# Designing a minibinder against a CheY-like protein

The target is a CheY-like chemotaxis protein from Povalibacter, or possibly one domain of it.

Target sequence: MKVLIIDDHAPTRALISTWIRSLATEVREISNGRDGLSVCATFKPDIVTLDLRMRLMDGFDTLQALRAQYPDLHVVIVTQADFPDLRRKAAELGAAFFIPKDELRMLRWYLERELQRRSASVG

The site lies toward the target's C-terminal end and spans helices, a strand and adjoining loops. The binder is a helical miniprotein of 68 residues.

Starting binder: SVMEELEERLREAAEQGDPEAFKETADRLLDYFFRRYPSPADAAEEKYALMRIIARDERPLEEVLARQ

Co-folded model of the target and the binder:
């Protein structure tokens, strides 16, 4: 399972990677939405973790662009902006899930389930 | 409600004092909940609240990663 991390805060990218590294075959880190969108064409991740607070235009615009260009890609929001309105908007735009940065155990748990689901569907 | 039923099942597992059963029960309930409400927008707040209940385990990061 290949994971792309899009977050402009290097300590956060490192922490996310620490939680998920043992579940991923490859992890790539990108600091902005435009480069993240571009790298998806060649890296072809199975899952993207996306921060909303990089810059207003980048977060939700990046989510919309990822969903439009890569409809099978699971985009999981991982952000410190834990507000009900932002969670609702992310879900409406097609985010697979919303995880606050202080609960990265939830991200690991989500990825473990996704790995199990992909293995079960190999039949 | 579906949320009340899920919380009751979690509470019952906690009362048994079995951490492995508690985690397995939470895993099954959340998976069932995602199947019952497959659209990301449907029951989004209930899904989020359930995840917060499950994630309230406050063990240190290194302990969690060392066990997995």
């Amino acid at each position: 399972m290949k994971v792309l991390i899009i977050d402009d805060h290097a300590p956060t990218r490192a922490l996310i990677s620490t939680w998920i590294r043992s579940l991923a075959t490859e992890v790539r880190e990108i600091s902005n939405g435009r480069d993240g969108l571009s790298v998806c064409a060649t890296f072809k991740p199975d899952i993207v973790t996306l921060d909303l607070r990089m810059r207003l235009m980048d977060g939700f615009d990046t989510l919309q662009a990822l969903r439009a260009q890569y409809p099978d890609l699971h985009v999981v929001i991982v952000t410190q902006a834990d507000f009900p309105d932002l969670r609702r908007k992310a879900a409406e735009l097609g985010a697979a899930f919303f995880i606050p940065k202080d609960e990265l155990r939830m991200l690991r748990w989500y990825l473990e389930r996704e790995l199990q689901r992909r293995s079960a569907s190999v039949g | 409600s579906v949320m009340e039923e899920l919380e009751e099942r979690l509470r019952e597992a906690a009362e048994q004092g079995d951490p492995e059963a508690f985690k397995e029960t939470a895993d099954r309930l959340l998976d069932y909940f995602f199947r019952r409400y497959p659209s990301p927008a449907d029951a989004a707040e209930e899904k989020y609240a359930l995840m917060r209940i499950i994630a309230r385990d406050e063990r240190p990061l290194e302990e969690v990663l060392a066990r997995q």

All structures and outcomes here are computed, and none comes from an experiment. Each mutant is compared with the baseline, the best design up to that point. The first baseline is the starting binder, which the model cannot place reliably on the target.

## Ala26 to Tyr and Met51 to Ile

Ala26 to Tyr in the binder's second helix, with Met51 to Ile in its third, makes predicted binding weaker. Both add bulk near the backbone, but neither design docks convincingly, so contacts cannot explain the result.

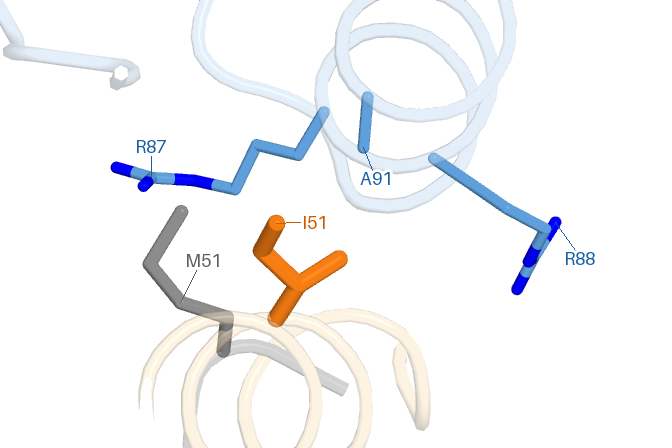
Met51 to Ile near target Arg87, Arg88 and Ala91, with the old binder laid onto the new pose, the old side chain gray, the new one orange and target residues blue. The close-ups each come from a single predicted structure, whose polar contacts are dashed; the description keeps to bonds found in a majority of the models.

## Phe34 to Tyr and Ile54 to Lys

With Phe34 to Tyr and Ile54 to Lys, the design is less likely to bind, by the model. One adds a hydroxyl in the second helix, the other a positive charge in the third. The pose remains uncertain and offers no explanation.

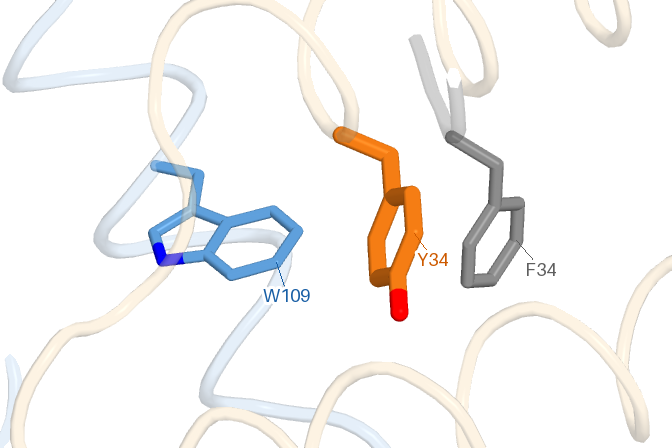
Phe34 to Tyr near target Trp109, with the old binder laid onto the new pose.

## Ala26 to Glu and Asp27 to Phe

Pairing Ala26 to Glu with Asp27 to Phe gives weaker predicted binding. The pair shifts an acid along the second helix and adds an aromatic ring. Without a dependable pose, their effects cannot be read.

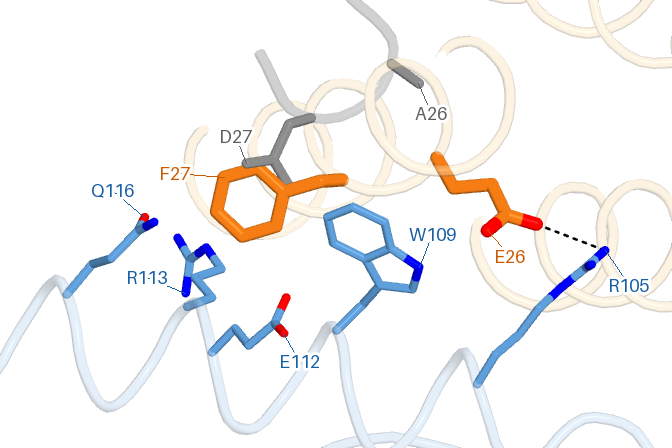
Ala26 to Glu and Asp27 to Phe, with target Arg105, Trp109, Glu112, Arg113 and Gln116.

## Met51 to Ala

Met51 to Ala alone weakens predicted binding. Losing a long, flexible side chain may remove useful hydrophobic surface, though there are no trustworthy contacts to confirm this. The starting binder remains the baseline.

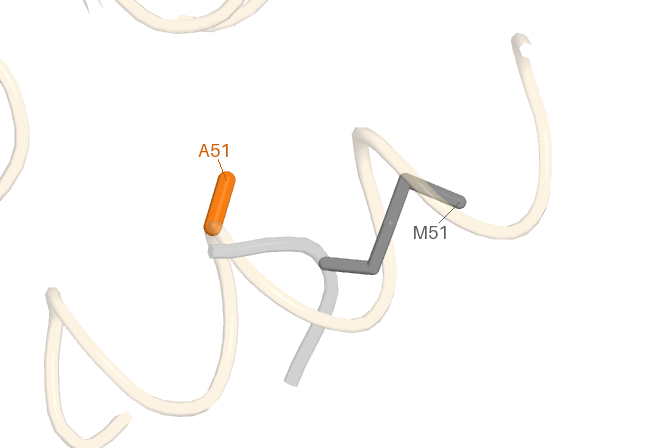
Met51 to Ala, with the old binder laid onto the new pose and no target residue close enough to draw.

## Lys47 to Arg and Ala55 to Val

The mutant carrying Lys47 to Arg and Ala55 to Val is more likely to bind, by the model, and now settles into a defined pose. On the third helix, binder Arg47 grazes target Ala96 and Phe97, while Val55 rests against target Glu103, Arg105 and Met106. Valine's extra carbons plausibly fill space there, but the substitutions cannot be credited separately. Both enter the baseline.

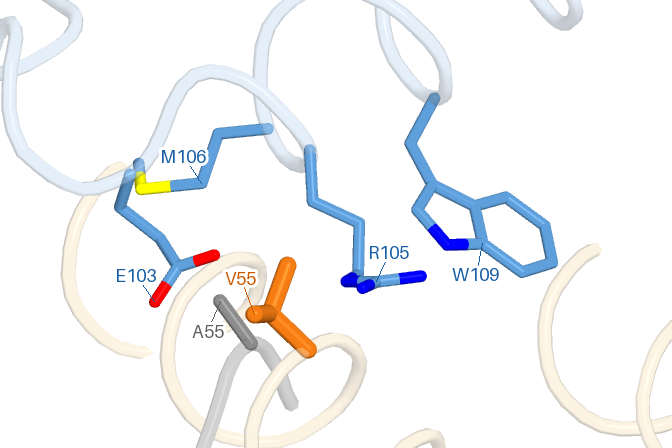
Ala55 to Val, with target Glu103, Arg105, Met106 and Trp109.

## Tyr48 to Pro

Predicted binding is much weaker when Tyr48 changes to Pro. In the baseline, this tyrosine hydrogen-bonds to target Asp82 and lies against target Arg87, Phe98, Pro100 and Met106. Proline removes the ring and probably distorts the third helix, since it cannot donate a backbone hydrogen bond. The defined pose disappears.

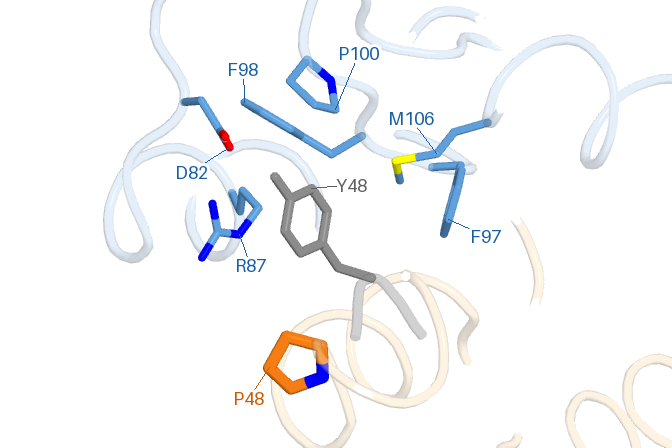
Tyr48 to Pro, laid onto the baseline pose, with target Asp82, Arg87, Phe98, Pro100 and Met106.

## Lys23 to Val and Arg52 to Ile

Lys23 to Val together with Arg52 to Ile leaves the design far less likely to bind, by the model, and without a reliable pose. Baseline Lys23 only brushes target Trp109, Glu112 and Gln116, whereas Arg52 forms a salt bridge with target Asp82 and touches target Met106. Losing that bridge may matter, but two β-branched residues could also destabilize the helices.

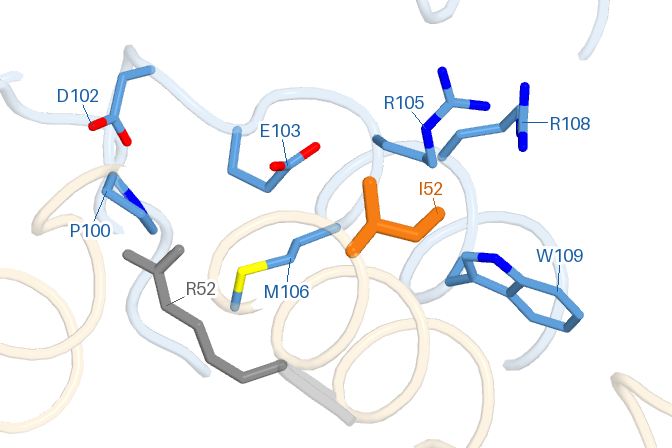
Arg52 to Ile, laid onto the baseline pose, with target Pro100, Glu103, Arg105 and Met106.

## Tyr48 to Phe

Tyr48 to Phe leaves predicted binding essentially unchanged. The hydrogen bond to target Asp82 goes, as does binder Val55's contact with target Glu103, but the ring still meets target Arg87, Phe98, Pro100 and Met106. The ring therefore seems more important than its hydroxyl. The baseline keeps tyrosine.

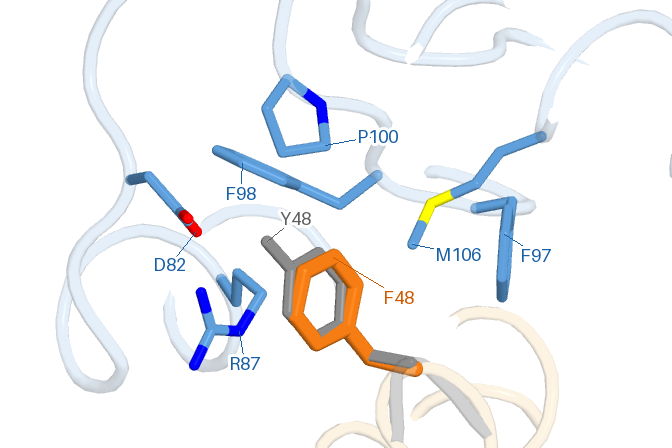
Tyr48 to Phe, with target Asp82, Arg87, Phe98, Pro100 and Met106.

## Leu29 to Ala

After Leu29 to Ala, the design is about as likely to bind, by the model. Neither side chain at this second-helix position makes lasting contact with the target, although binder Glu45 slips away from target Pro84. Leucine stays.

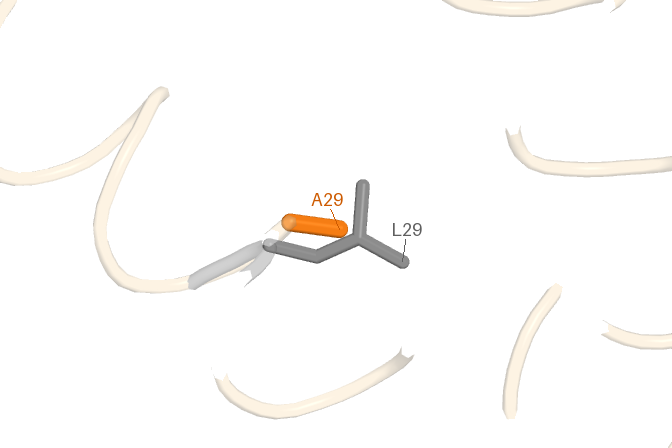
Leu29 to Ala, with no target residue close enough to draw.

## Phe22 to His and Asp31 to Gly

Combining Phe22 to His with Asp31 to Gly makes predicted binding much weaker, and the placement becomes uncertain. In the baseline, Phe22 leans on target Trp109 and Asp31 forms a salt bridge with target Arg113. Histidine is more polar, while glycine removes the charge and tends to loosen helices, so either could be responsible.

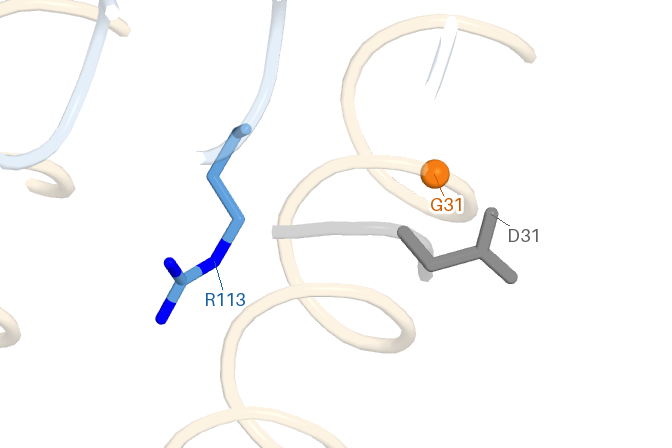
Asp31 to Gly, with target Arg113.

## Phe34 to Asp

With Phe34 to Asp, predicted binding is much stronger. The phenylalanine lay against target Arg113, whereas aspartate forms salt bridges with both Arg113 and Arg117. Binder Asp27 also gains a bridge to target Arg113, and binder Glu45 gains contact with target Arg87.

Target Arg113 and Arg117 sit a helical turn apart, so one carboxylate can reach both. Because this substitution is made alone, the gain belongs to it, and charge complementarity is the likely reason. This mutant becomes the baseline.

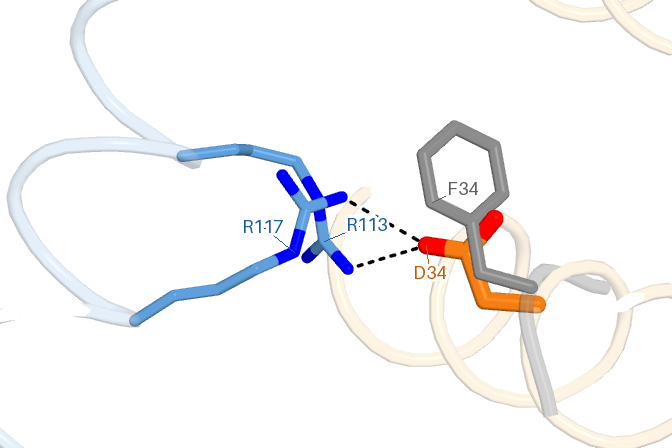
Phe34 to Asp, with target Arg113 and Arg117.

## Asp27 to Phe and Ala44 to Pro

Asp27 to Phe, this time with Ala44 to Pro, makes the design more likely to bind, by the model. Position 27 trades its salt bridge to target Arg113 for broad contact with target Trp109, Glu112, Arg113 and Gln116. Pro44 sits against target Ala91, which alanine only skimmed; proline is often tolerated near the start of a helix, as here.

Binder Lys23 now rests on target Trp109 and forms a salt bridge with target Glu112. Meanwhile, binder Glu45 loses packing with target Arg87, binder Tyr48 leaves target Phe98, and binder Arg59 loses its bridge to target Glu103.

Both substitutions are carried forward, with neither isolated. Phe27 appeared earlier in a weaker mutant, so its value may depend on the accompanying changes or an established pose.

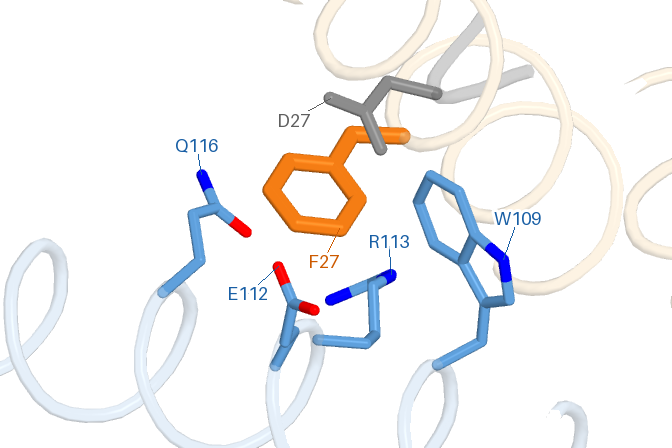
Asp27 to Phe, with target Trp109, Glu112, Arg113 and Gln116.

## Tyr48 to Phe and Ile54 to Val

Predicted binding is far weaker for Tyr48 to Phe combined with Ile54 to Val. Phe48 loses the hydrogen bond to target Asp82 but keeps the ring's contacts, Val54 still touches target Trp109, and binder Arg52 gains a salt bridge to target Glu103. These changes hardly explain so large a drop. Since Phe48 was tolerated earlier, a looser fit of the smaller valine is one possibility.

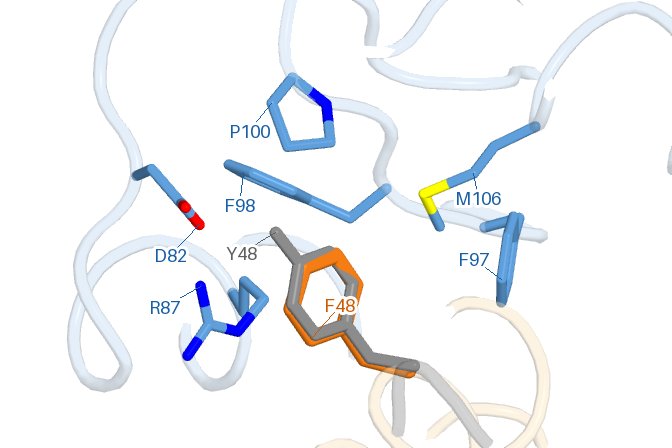
Tyr48 to Phe, with target Asp82, Arg87, Pro100 and Met106.

## Phe27 to Ala and Glu58 to Val

Phe27 to Ala plus Glu58 to Val yields a mutant much less likely to bind, by the model. Alanine gives up the ring's whole footprint. Valine abandons Glu58's salt bridges to target Arg105 and Arg108, along with its hydrogen bond and packing with target Trp109. Neither new residue holds contact with the target. Binder Lys23 also loses its bridge to target Glu112, and binder Pro40 leaves target Ala96. Both substitutions plausibly contribute.

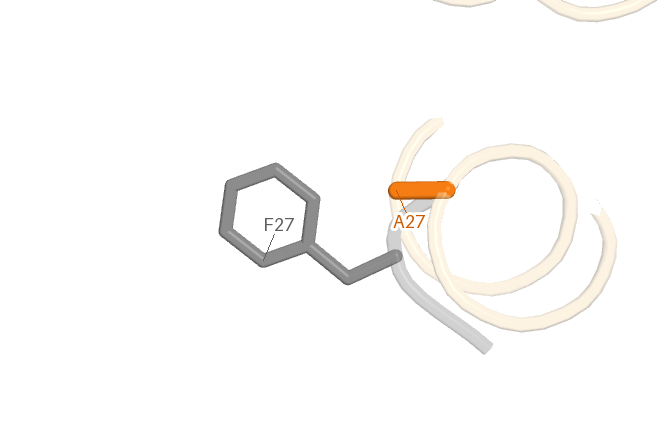
Phe27 to Ala, with the old binder laid onto the new pose and no target residue close enough to draw.

## Leu29 to Ala

On the current baseline, Leu29 to Ala weakens predicted binding. The position still has no persistent target contact, but binder Arg59 now comes near target Arg105, an unfavorable meeting of like charges. Leucine may support the binder's own fold, an indirect role that apparently mattered little in the earlier baseline.

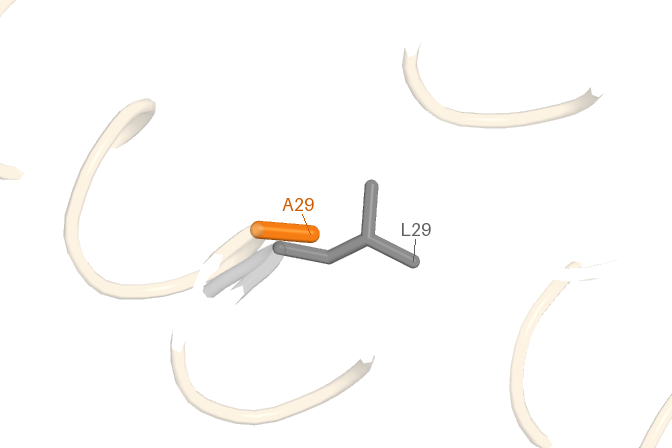
Leu29 to Ala, with no target residue near enough to be shown.

## Lys23 to His and Pro44 to Leu

Lys23 to His with Pro44 to Leu gives much weaker predicted binding. Histidine keeps contact with target Trp109 but loses the salt bridge to target Glu112. Leucine reaches target Arg87 as well as Ala91, while binder Tyr48 regains target Phe98 and binder Glu45 loses target Pro84. The added contacts evidently do not compensate, and either the lost charge pair or the replaced proline could be the cause.

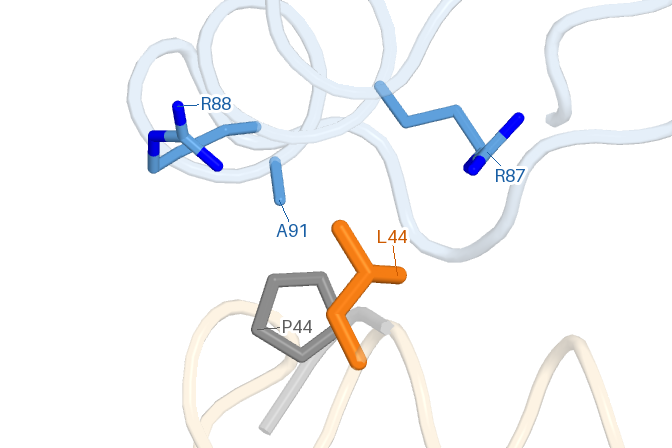
Pro44 to Leu, with target Arg87, Arg88 and Ala91.

## Tyr48 to Phe

Tyr48 to Phe, alone on this baseline, leaves predicted binding about the same. The ring keeps target Arg87, Pro100 and Met106 without the hydrogen bond to Asp82, and binder Pro44 gains contact with target Arg88. The earlier large drop thus points to Ile54 to Val, by itself or in combination with Phe48. Tyrosine is retained.

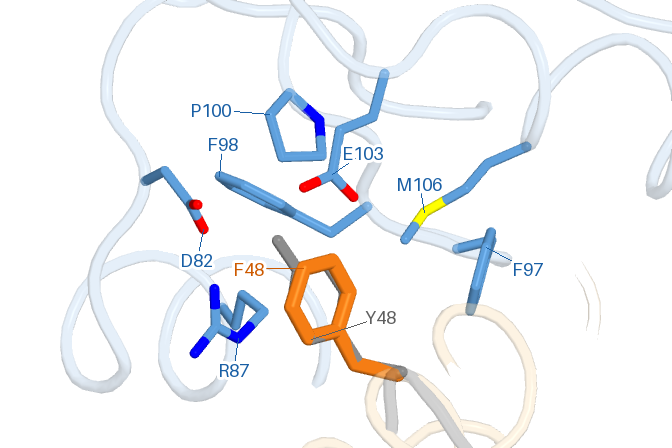
Tyr48 to Phe, with target Asp82, Arg87, Pro100 and Met106.

## Glu45 to Tyr and Met51 to Ser

With Glu45 to Tyr and Met51 to Ser, the design is far less likely to bind, by the model, and no longer docks reliably. Baseline Glu45 touches target Pro84 and forms a salt bridge with target Arg87, while Met51 nestles among target Phe97, Met106, Trp109 and Tyr110. Tyrosine lacks the charge, and small, polar serine probably cannot fill that hydrophobic patch. Their shares of the loss are unknown.

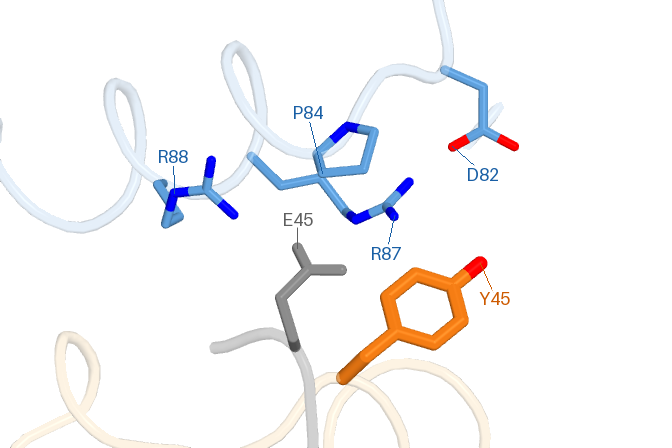
Glu45 to Tyr, laid onto the baseline pose, with target Asp82, Pro84, Arg87 and Arg88.

## The overall best design

The best design carries Asp27 to Phe, Phe34 to Asp, Ala44 to Pro, Lys47 to Arg and Ala55 to Val. Its predicted binding is much stronger than the starting binder's, and the model is confident of its interface.

Final binder: SVMEELEERLREAAEQGDPEAFKETAFRLLDYFDRRYPSPADAPEERYALMRIIVRDERPLEEVLARQ

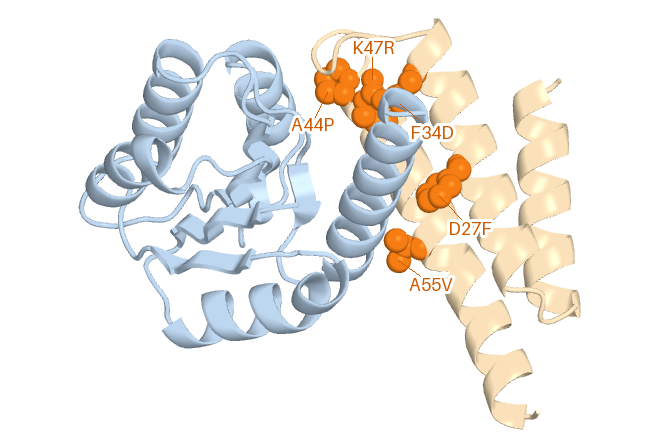
The whole final complex, with the target pale blue, the binder pale orange and side chains that differ from the start as orange spheres.

## What this target wants from a binder

The predictions favor a hydrophobic center bordered by complementary charges. Binder Met51 covers the patch around target Phe97, Met106 and Tyr110, with Val55 alongside. Binder Phe22, Ala26, Phe27, Met51 and Ile54 surround target Trp109. Position 48 suits an aromatic ring, with its hydroxyl apparently optional, while Pro44 and Arg47 meet target Ala91 and Phe97.

At the edges, the model favors acids facing the target's arginines. The clearest evidence is binder Asp34, which pairs with target Arg113 and Arg117. Binder Asp31 also engages target Arg113, Glu45 meets target Arg87, Glu58 meets target Arg105 and Arg108, and Glu62 joins target Arg105. Binder Lys23 supplies the opposite charge for target Glu112. Support for these pairings comes from modelled contacts and, for most, from double mutants, so it is less direct.

The predictions argue against shrinking the central hydrophobic side chains, removing paired charges, placing proline at position 48, or trimming Leu29 merely because it does not touch the target.